# Substitutions in a nanobody designed against RsfS

The target was ribosomal silencing factor RsfS: MQAEQLKDLVVTALENIKAQDVSVIDVRDRTSVTDYMVLASGTSSRHVKSLADSVVSDAKDQGVKANNVEGAGGSDWILVDLGDVVVHLMMPAAREFYDLERFWRDAPDVGAAGSE

The starting binder was a 124-residue nanobody: EVQLVESGGGVVQPGRSLRLSCAASGFRLFLLFMHWVRQAPGKGLEWIGNIMGMDNTKYNPSLKSLVTISRDDSTNTLYLQMNSLRAEDTAIYYCARDGPGELLFLLDRDEEYWGKGTLVTVSS

Predicted starting complex, target first:
């Protein structure tokens, strides 16, 4: 499955169970480690876990096995590493505290240079 | 299985430089906050700095001019470069990760989330 298709599958899985504040960051021009970062919030720890389970299950149904799932044992932050897509599922407080998006958004973008 | 293994410690003369390594397995360093921390004999833990994402680093202000943290994502290895070493830099140096299910600076050290350390002795 191509990275963009996998990213779309992840976003759909999250939206289907009402994830909050879904954010997609394309990092293909910034690093070779992965292609997309997807961030989303849950309204409770149980909801965060359900989001992670849905992502893992939907990816598996399309032949993509997660490389790693971190924090599934009751964390307010679960990381699902699908290889080309990395998914961060967080309670709003954890998402605000770690502010992961700034580390990817603050990097120079190829498109940003063209807009000046 | 998560493992962090520090190396590169040893005896070094004052004024010299030393690069420490932290080899990680069971997870990708790129995805998490990675920290260097040290403990001098008879002292508490001292945070050196961290790295996250696209080489975004932060440092303890008292050490900022003396240290550099870097990461090689192809070998999954974290580095600490230390310059102009002084006797007070003698310590056990640890790498540690900070991510889902971990509160590095708020909880007791856990071997799963910390390396075992590498000793640096700065001595003439």
């Amino acid at each position: 499955m191509q990275a963009e298709q996998l990213k779309d599958l992840v976003v759909t899985a999250l939206e289907n169970i009402k994830a909050q504040d879904v954010s997609v960051i394309d990092v293909r021009d910034r690093t070779s480690v992965t292609d997309y970062m997807v961030l989303a919030s849950g309204t409770s720890s149980r909801h965060v876990k359900s989001l992670a389970d849905s992502v893992v299950s939907d990816a598996k149904d399309q032949g993509v096995k997660a490389n790693n799932v971190e924090g599934a044992g009751g964390s307010d932050w679960i990381l699902v590493d699908l290889g080309d897509v990395v998914v961060h599922l967080m309670m709003p407080a954890a998402r605000e505290f770690y502010d992961l998006e700034r580390f990817w958004r603050d990097a120079p973008d190829v498109g940003a240079a063209g807009s000046e | 299985e998560v493992q962090l293994v520090e190396s590169g410690g040893g005896v070094v003369q004052p004024g010299r430089s030393l690069r420490l390594s932290c080899a990680a397995s069971g997870f990708r360093l790129f995805l998490l906050f990675m920290h260097w921390v040290r403990q001098a004999p008879g002292k508490g833990l001292e945070w050196i700095g961290n790295i996250m994402g696209m080489d975004n680093t932060k440092y303890n202000p008292s050490l900022k001019s003396l240290v550099t943290i870097s990461r090689d994502d192809s070998t999954n290895t974290l580095y600490l470069q230390m310059n102009s070493l002084r006797a007070e830099d003698t310590a056990i140096y640890y790498c540690a990760r900070d991510g889902p299910g971990e509160l590095l600076f708020l909880l007791d050290r856990d071997e799963e989330y910390w390396g075992k350390g590498t000793l640096v002795t700065v001595s003439s």

Residues are numbered sequentially along each chain, not by an antibody scheme. All structures and outcomes described here were predictions from a structural model, unverified by experiment.

The site included a hydrophobic helical patch (Tyr98, Leu100, Phe103, Trp104), a loop around Val33, and strands carrying Trp77, Leu79 and the acidic Glu70 and Asp81. The binder covered the patch with CDR1 and CDR2, and formed salt bridges to the two acids through Arg97 and Arg28, respectively. Each design was made from, and compared with, the best so far, called the baseline.

Design 1. The predicted result of Pro100 to Val, in CDR3, was diminished affinity versus the baseline. The proline had rested against target Glu70 and Trp77, whereas the variant could not be placed reliably. Proline restricts the backbone, so it may have helped shape the loop.

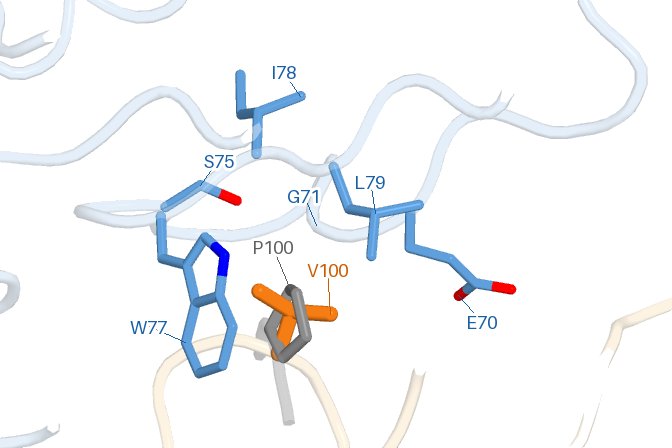
Pro100 to Val near target Glu70 and Trp77, with the old side chain gray, the new one orange and target residues blue. Only one of the repeated predictions is pictured each time, with dashes for its possible hydrogen bonds; the text counts only contacts that most of the models share.

Design 2. With Arg28 to Ser, Asp98 to Phe and Pro100 to Leu introduced, predicted affinity fell sharply. In CDR1, Arg28 had paired with target Asp81 and hydrogen-bonded to the target backbone at Val33 and Gly83. Serine lacks that charge and reach, but no dependable pose emerged, and the two CDR3 substitutions could share the blame.

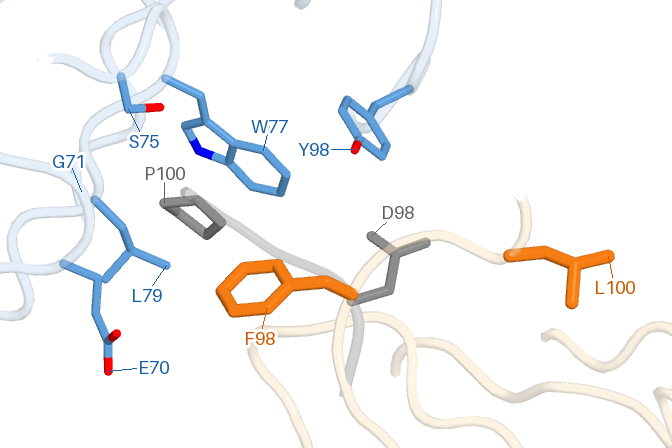
Pro100 to Leu and Asp98 to Phe, overlaid on the earlier pose near target Glu70, Trp77 and Tyr98.

Design 3. Once Phe27 to Gln in CDR1 and Gly53 to Trp in CDR2 were made, the binder was predicted to bind more loosely. Phe27 had grazed target Asn68 and Glu70, and Gly53 had grazed target Trp104. Tryptophan may have been too bulky, though the variant's placement was too uncertain to tell.

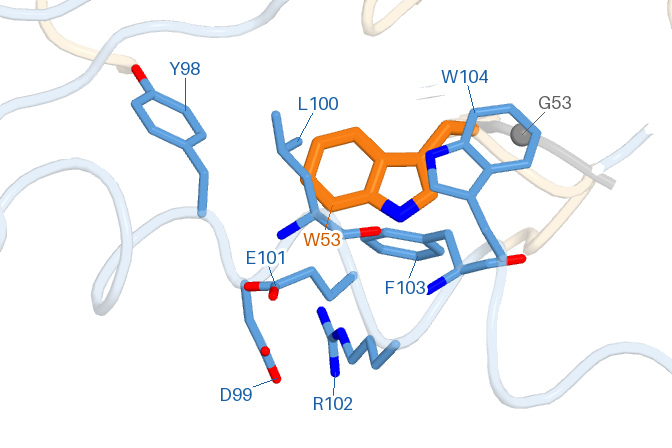
Gly53 to Trp, overlaid on the earlier pose near target Phe103 and Trp104.

Design 4. Once Arg28 to Thr and Pro100 to Ile were introduced, the modelled interaction weakened greatly. No clear binding mode remained. Threonine cannot replace the salt bridge to target Asp81, but that cost could not be separated from the loss of the proline.

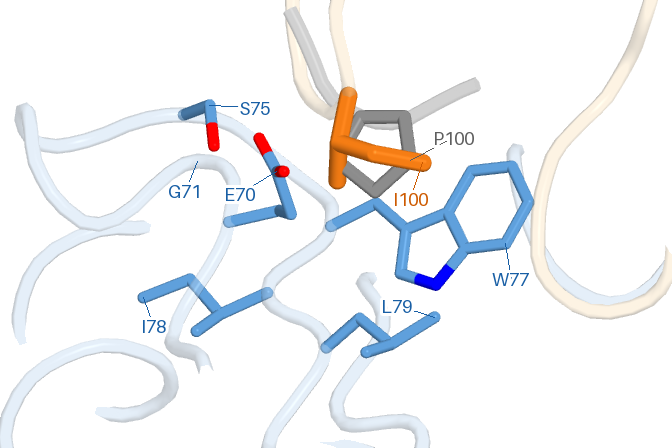
Pro100 to Ile near target Glu70, Trp77 and Leu79.

Design 5. Against the baseline, Phe30 to Tyr in CDR1 was predicted to make a poorer binder. Phe30 had nestled among target Thr31, Val33, Met37 and Trp104. An added hydroxyl may be hard to bury in such a largely nonpolar pocket, although there was no reliable pose to confirm this.

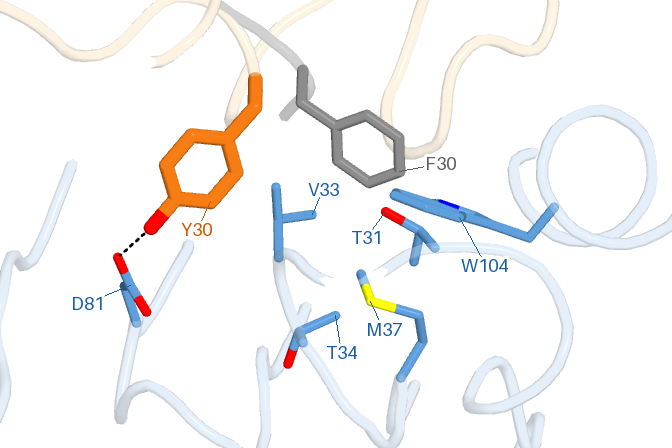
Phe30 to Tyr among target Thr31, Val33, Met37 and Trp104.

Design 6. For Asn56 to His in CDR2, the computed outcome was tighter binding. Asparagine had touched target Phe103 and hydrogen-bonded to its backbone. Histidine still touched Phe103 but also reached target Asp106 and Pro108, bonding to the Asp106 backbone instead. Binder Met54 gained a backbone hydrogen bond with target Phe103, while binder Arg28 stopped packing against target Val33. The ring's wider coverage probably helped, and this design became the baseline.

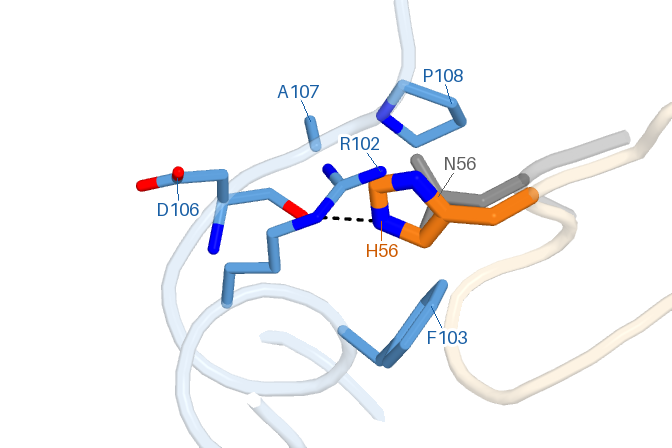
Asn56 to His near target Phe103, Asp106 and Pro108.

Design 7. The predicted result of Phe33 to Trp in CDR1 and Met54 to Leu in CDR2 was improved affinity. The larger tryptophan ring kept target Tyr98, Leu100 and Phe103 and extended to Trp77. Leucine retained methionine's contacts except target Val27, while binder Met52 lost touch with target Trp104. Broader aromatic packing was a plausible cause, though neither substitution was tested alone. Both were carried forward.

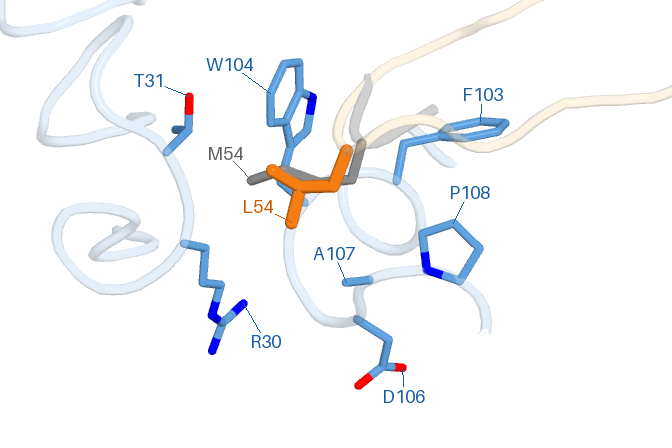
Met54 to Leu near target Arg30, Thr31 and Trp104.

Design 8. With Leu32 to Phe, Pro100 to Val and Leu104 to Tyr introduced, predicted affinity held roughly steady. In CDR1, Phe32 lay against target Glu70 and Leu79, where leucine had only brushed Leu79. In CDR3, Val100 added target Gly71, and the Tyr104 backbone hydrogen-bonded to target Tyr98. These extra contacts brought no net benefit, so the baseline stayed.

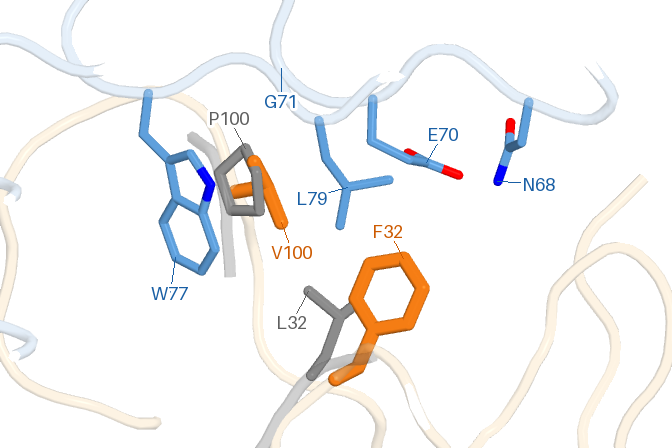
Pro100 to Val and Leu32 to Phe near target Glu70, Trp77 and Leu79.

Design 9. Once Gly99 to Pro, Pro100 to Ser and Leu107 to His were made, the binder was expected to bind far more loosely. Gly99 had skimmed target Trp77, and Leu107 had no stable partner. Moving the proline may have distorted CDR3, but the variant gave no trustworthy pose.

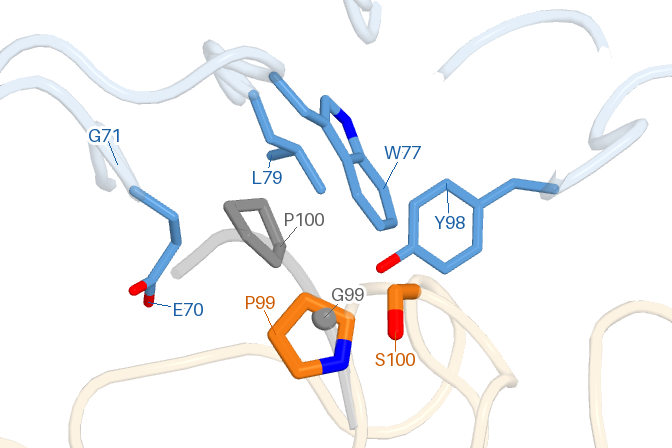
Pro100 to Ser and Gly99 to Pro, overlaid on the earlier pose near target Glu70 and Trp77.

Design 10. Once Phe30 to Met and Leu54 to Gln were introduced, the modelled interaction weakened. Met30 kept target Val33 and Trp104 and added Thr31. Gln54 gained a hydrogen bond to the target Trp104 backbone but lost leucine's packing against Thr31 and Trp104. Either this polar trade or the missing aromatic ring could have been responsible.

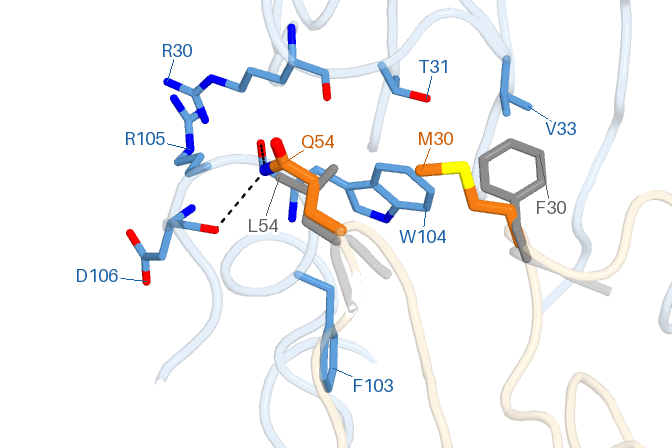
Leu54 to Gln and Phe30 to Met near target Arg30, Thr31 and Trp104.

Design 11. Against the baseline, Arg97 to His in CDR3 was predicted to make a much poorer binder. The salt bridge to target Glu70 gave way to a glancing contact. Histidine is shorter and mostly uncharged, so this single substitution suggested that the charge pair mattered greatly.

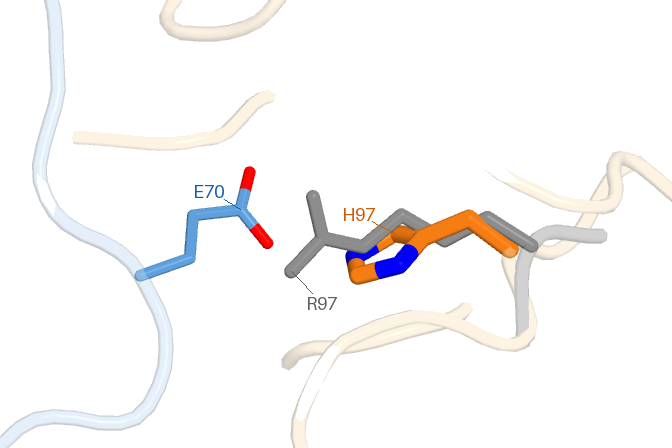
Arg97 to His beside target Glu70.

Design 12. For Met52 to Tyr and Asp55 to Gly in CDR2, with Asp108 to Thr in CDR3, the computed outcome was tighter binding. Methionine had touched only target Phe103, whereas tyrosine also met Leu100 and Trp104 and hydrogen-bonded to the latter. Binder position 55 stayed marginal and 108 had no lasting contact, making tyrosine the likeliest, though unproven, contributor. The pose also shifted: binder Phe30 reached target Val86, binder Glu102 neared the like-charged target Glu70, and binder Leu54 lost its backbone hydrogen bond. All three substitutions entered the baseline.

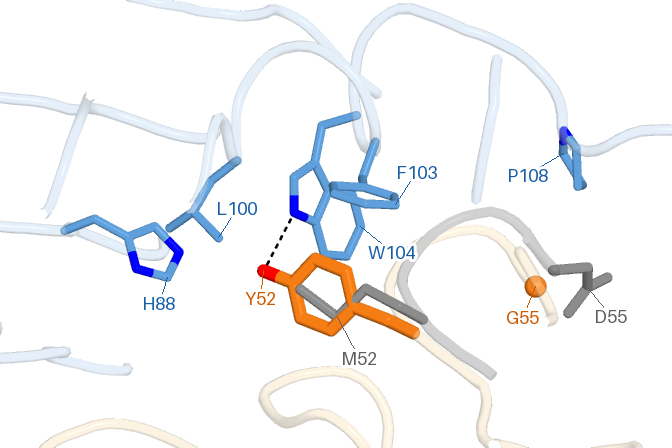
Met52 to Tyr and Asp55 to Gly near target Leu100, Phe103, Trp104 and Pro108.

Design 13. The predicted result of Pro100 to Asp was greatly diminished affinity. The binder could not be positioned with confidence. Aspartate probably combined a looser loop with repulsion from target Glu70, which the proline had touched.

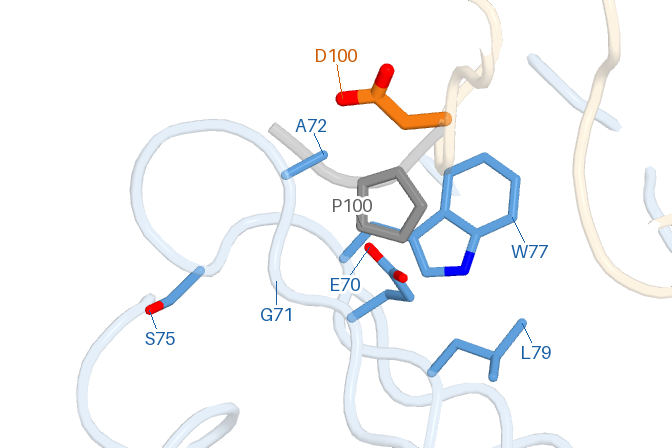
Pro100 to Asp near target Glu70 and Trp77.

Design 14. With Pro100 to Val and Leu104 to Tyr introduced, predicted affinity fell. Valine again added target Gly71, but Tyr104, like the leucine before it, found no stable partner. Design 8 had included Phe32 and used an earlier baseline, and either difference might explain why the pair was tolerated there.

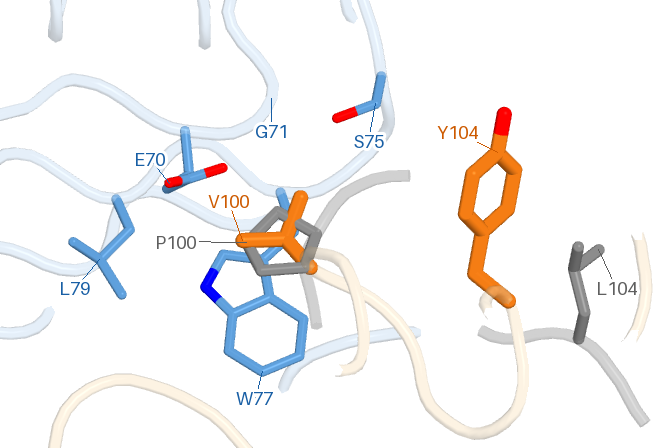
The design with Pro100 to Val and Leu104 to Tyr, shown at target Glu70, Gly71 and Trp77.

Design 15. Once Phe27 to Gln was made alone, the binder was predicted to bind much more loosely. Glutamine engaged target Asn68 more fully than phenylalanine had, and the binder's Gly26 backbone bonded to that residue, while binder Phe30 lost target Val86. These changes did not explain so large a drop; Phe27 may have supported the shape of CDR1.

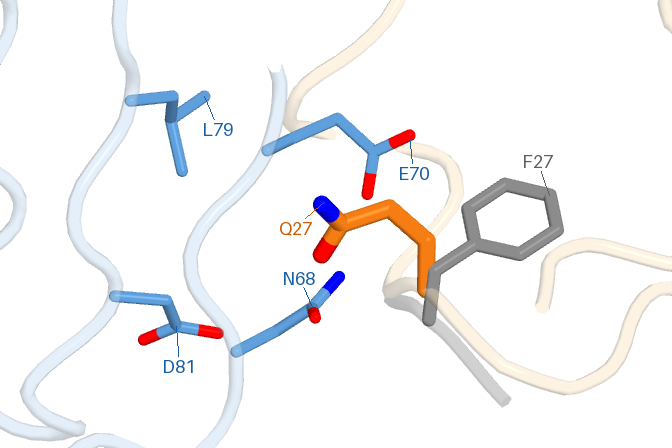
Phe27 to Gln near target Asn68 and Glu70.

Design 16. Once Pro100 to Val and Glu102 to Asp were introduced in CDR3, the modelled interaction weakened. Valine kept proline's partners, and the shorter Asp102 no longer sat near target Glu70, only brushing target Tyr98. Any relief from repulsion apparently failed to offset the loss of proline.

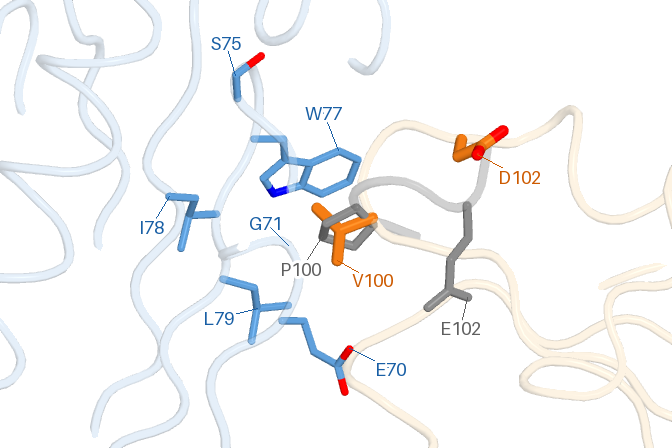
Pro100 to Val and Glu102 to Asp, shown with target Glu70 and Trp77.

Design 17. Against the baseline, His56 to Met with Leu103 to Ile was predicted to make a poorer binder. Methionine kept target Phe103 but lost Pro108 and the hydrogen bond to the Asp106 backbone. In CDR3, isoleucine lost leucine's contact with target Tyr98, so both substitutions may have contributed.

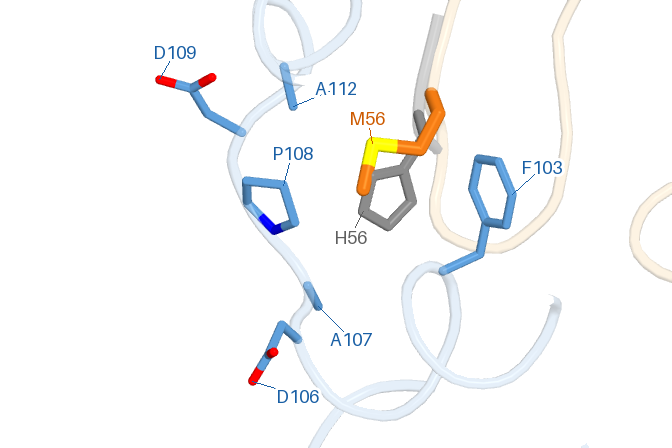
His56 to Met near target Phe103, Asp106 and Pro108.

Design 18. For Trp33 to Val, the computed outcome was far weaker binding. Tryptophan had spanned target Trp77, Tyr98, Leu100 and Phe103. Valine held none of them, which suggested that this position needed size as well as hydrophobicity.

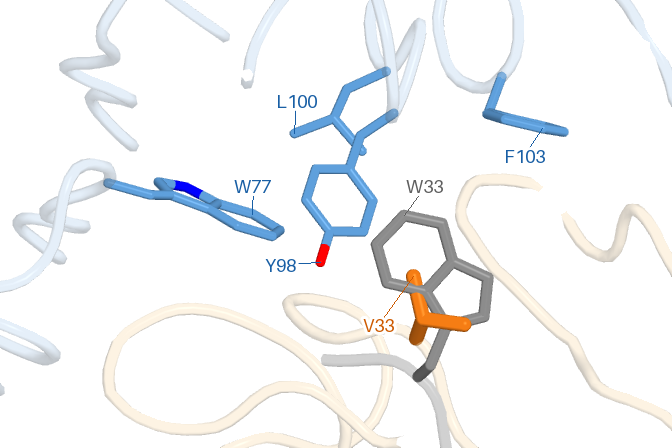
Trp33 to Val facing target Trp77, Tyr98, Leu100 and Phe103.

Design 19. The predicted result of Phe30 to Met, Leu54 to Arg and Tyr59 to Phe was greatly diminished affinity. Met30 lost target Thr34 and Val86. Arg54 hydrogen-bonded to the target backbone at Phe103 and Asp106 but brought a positive charge beside target Arg30, and binder His56 lost its own hydrogen bond. Position 59 in CDR2 made no lasting contact either way, so repulsion and poorer packing were the likelier causes.

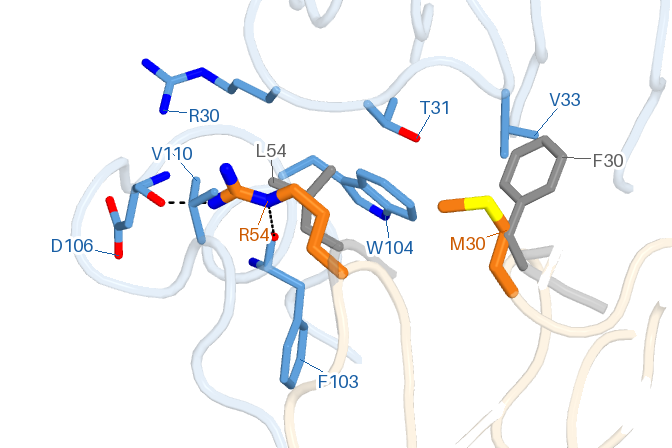
Leu54 to Arg and Phe30 to Met near target Arg30, Val33 and Trp104.

Design 12 was the best overall: EVQLVESGGGVVQPGRSLRLSCAASGFRLFLLWMHWVRQAPGKGLEWIGNIYGLGHTKYNPSLKSLVTISRDDSTNTLYLQMNSLRAEDTAIYYCARDGPGELLFLLTRDEEYWGKGTLVTVSS

It carried Phe33 to Trp, Met52 to Tyr, Met54 to Leu, Asp55 to Gly, Asn56 to His and Asp108 to Thr. It was predicted to bind far better than the starting nanobody, with moderate confidence in the modelled interface.

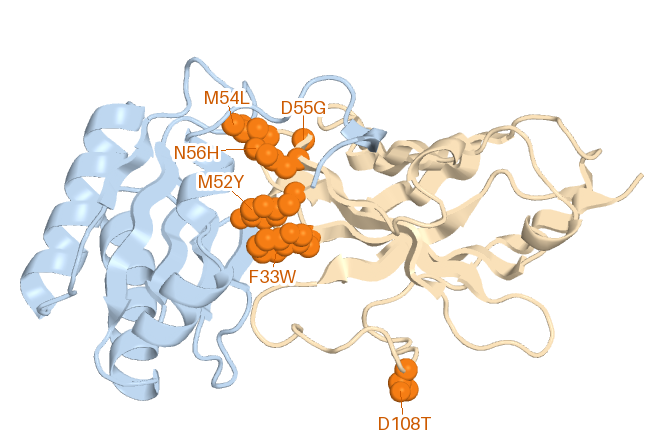
The final complex, with the target pale blue, the binder pale orange and side chains that differ from the start as orange spheres.

Overall, the predictions favored large aromatic side chains at binder positions 33 and 52, covering the target's hydrophobic helical patch. Around them, they favored phenylalanine at 30, leucine at 54, and a histidine at 56 able to pack and hydrogen-bond to the target backbone. The target's acidic strands were best matched by binder Arg97 and probably Arg28, which was never changed alone. Binder Phe27 and Pro100 were worth keeping, possibly for loop shape. The predictions disfavored a small residue at 33, an added hydroxyl at 30, and designs that placed an acid at 100 or a base at 54 beside a like charge on the target. Extra contacts alone did not guarantee better predicted binding.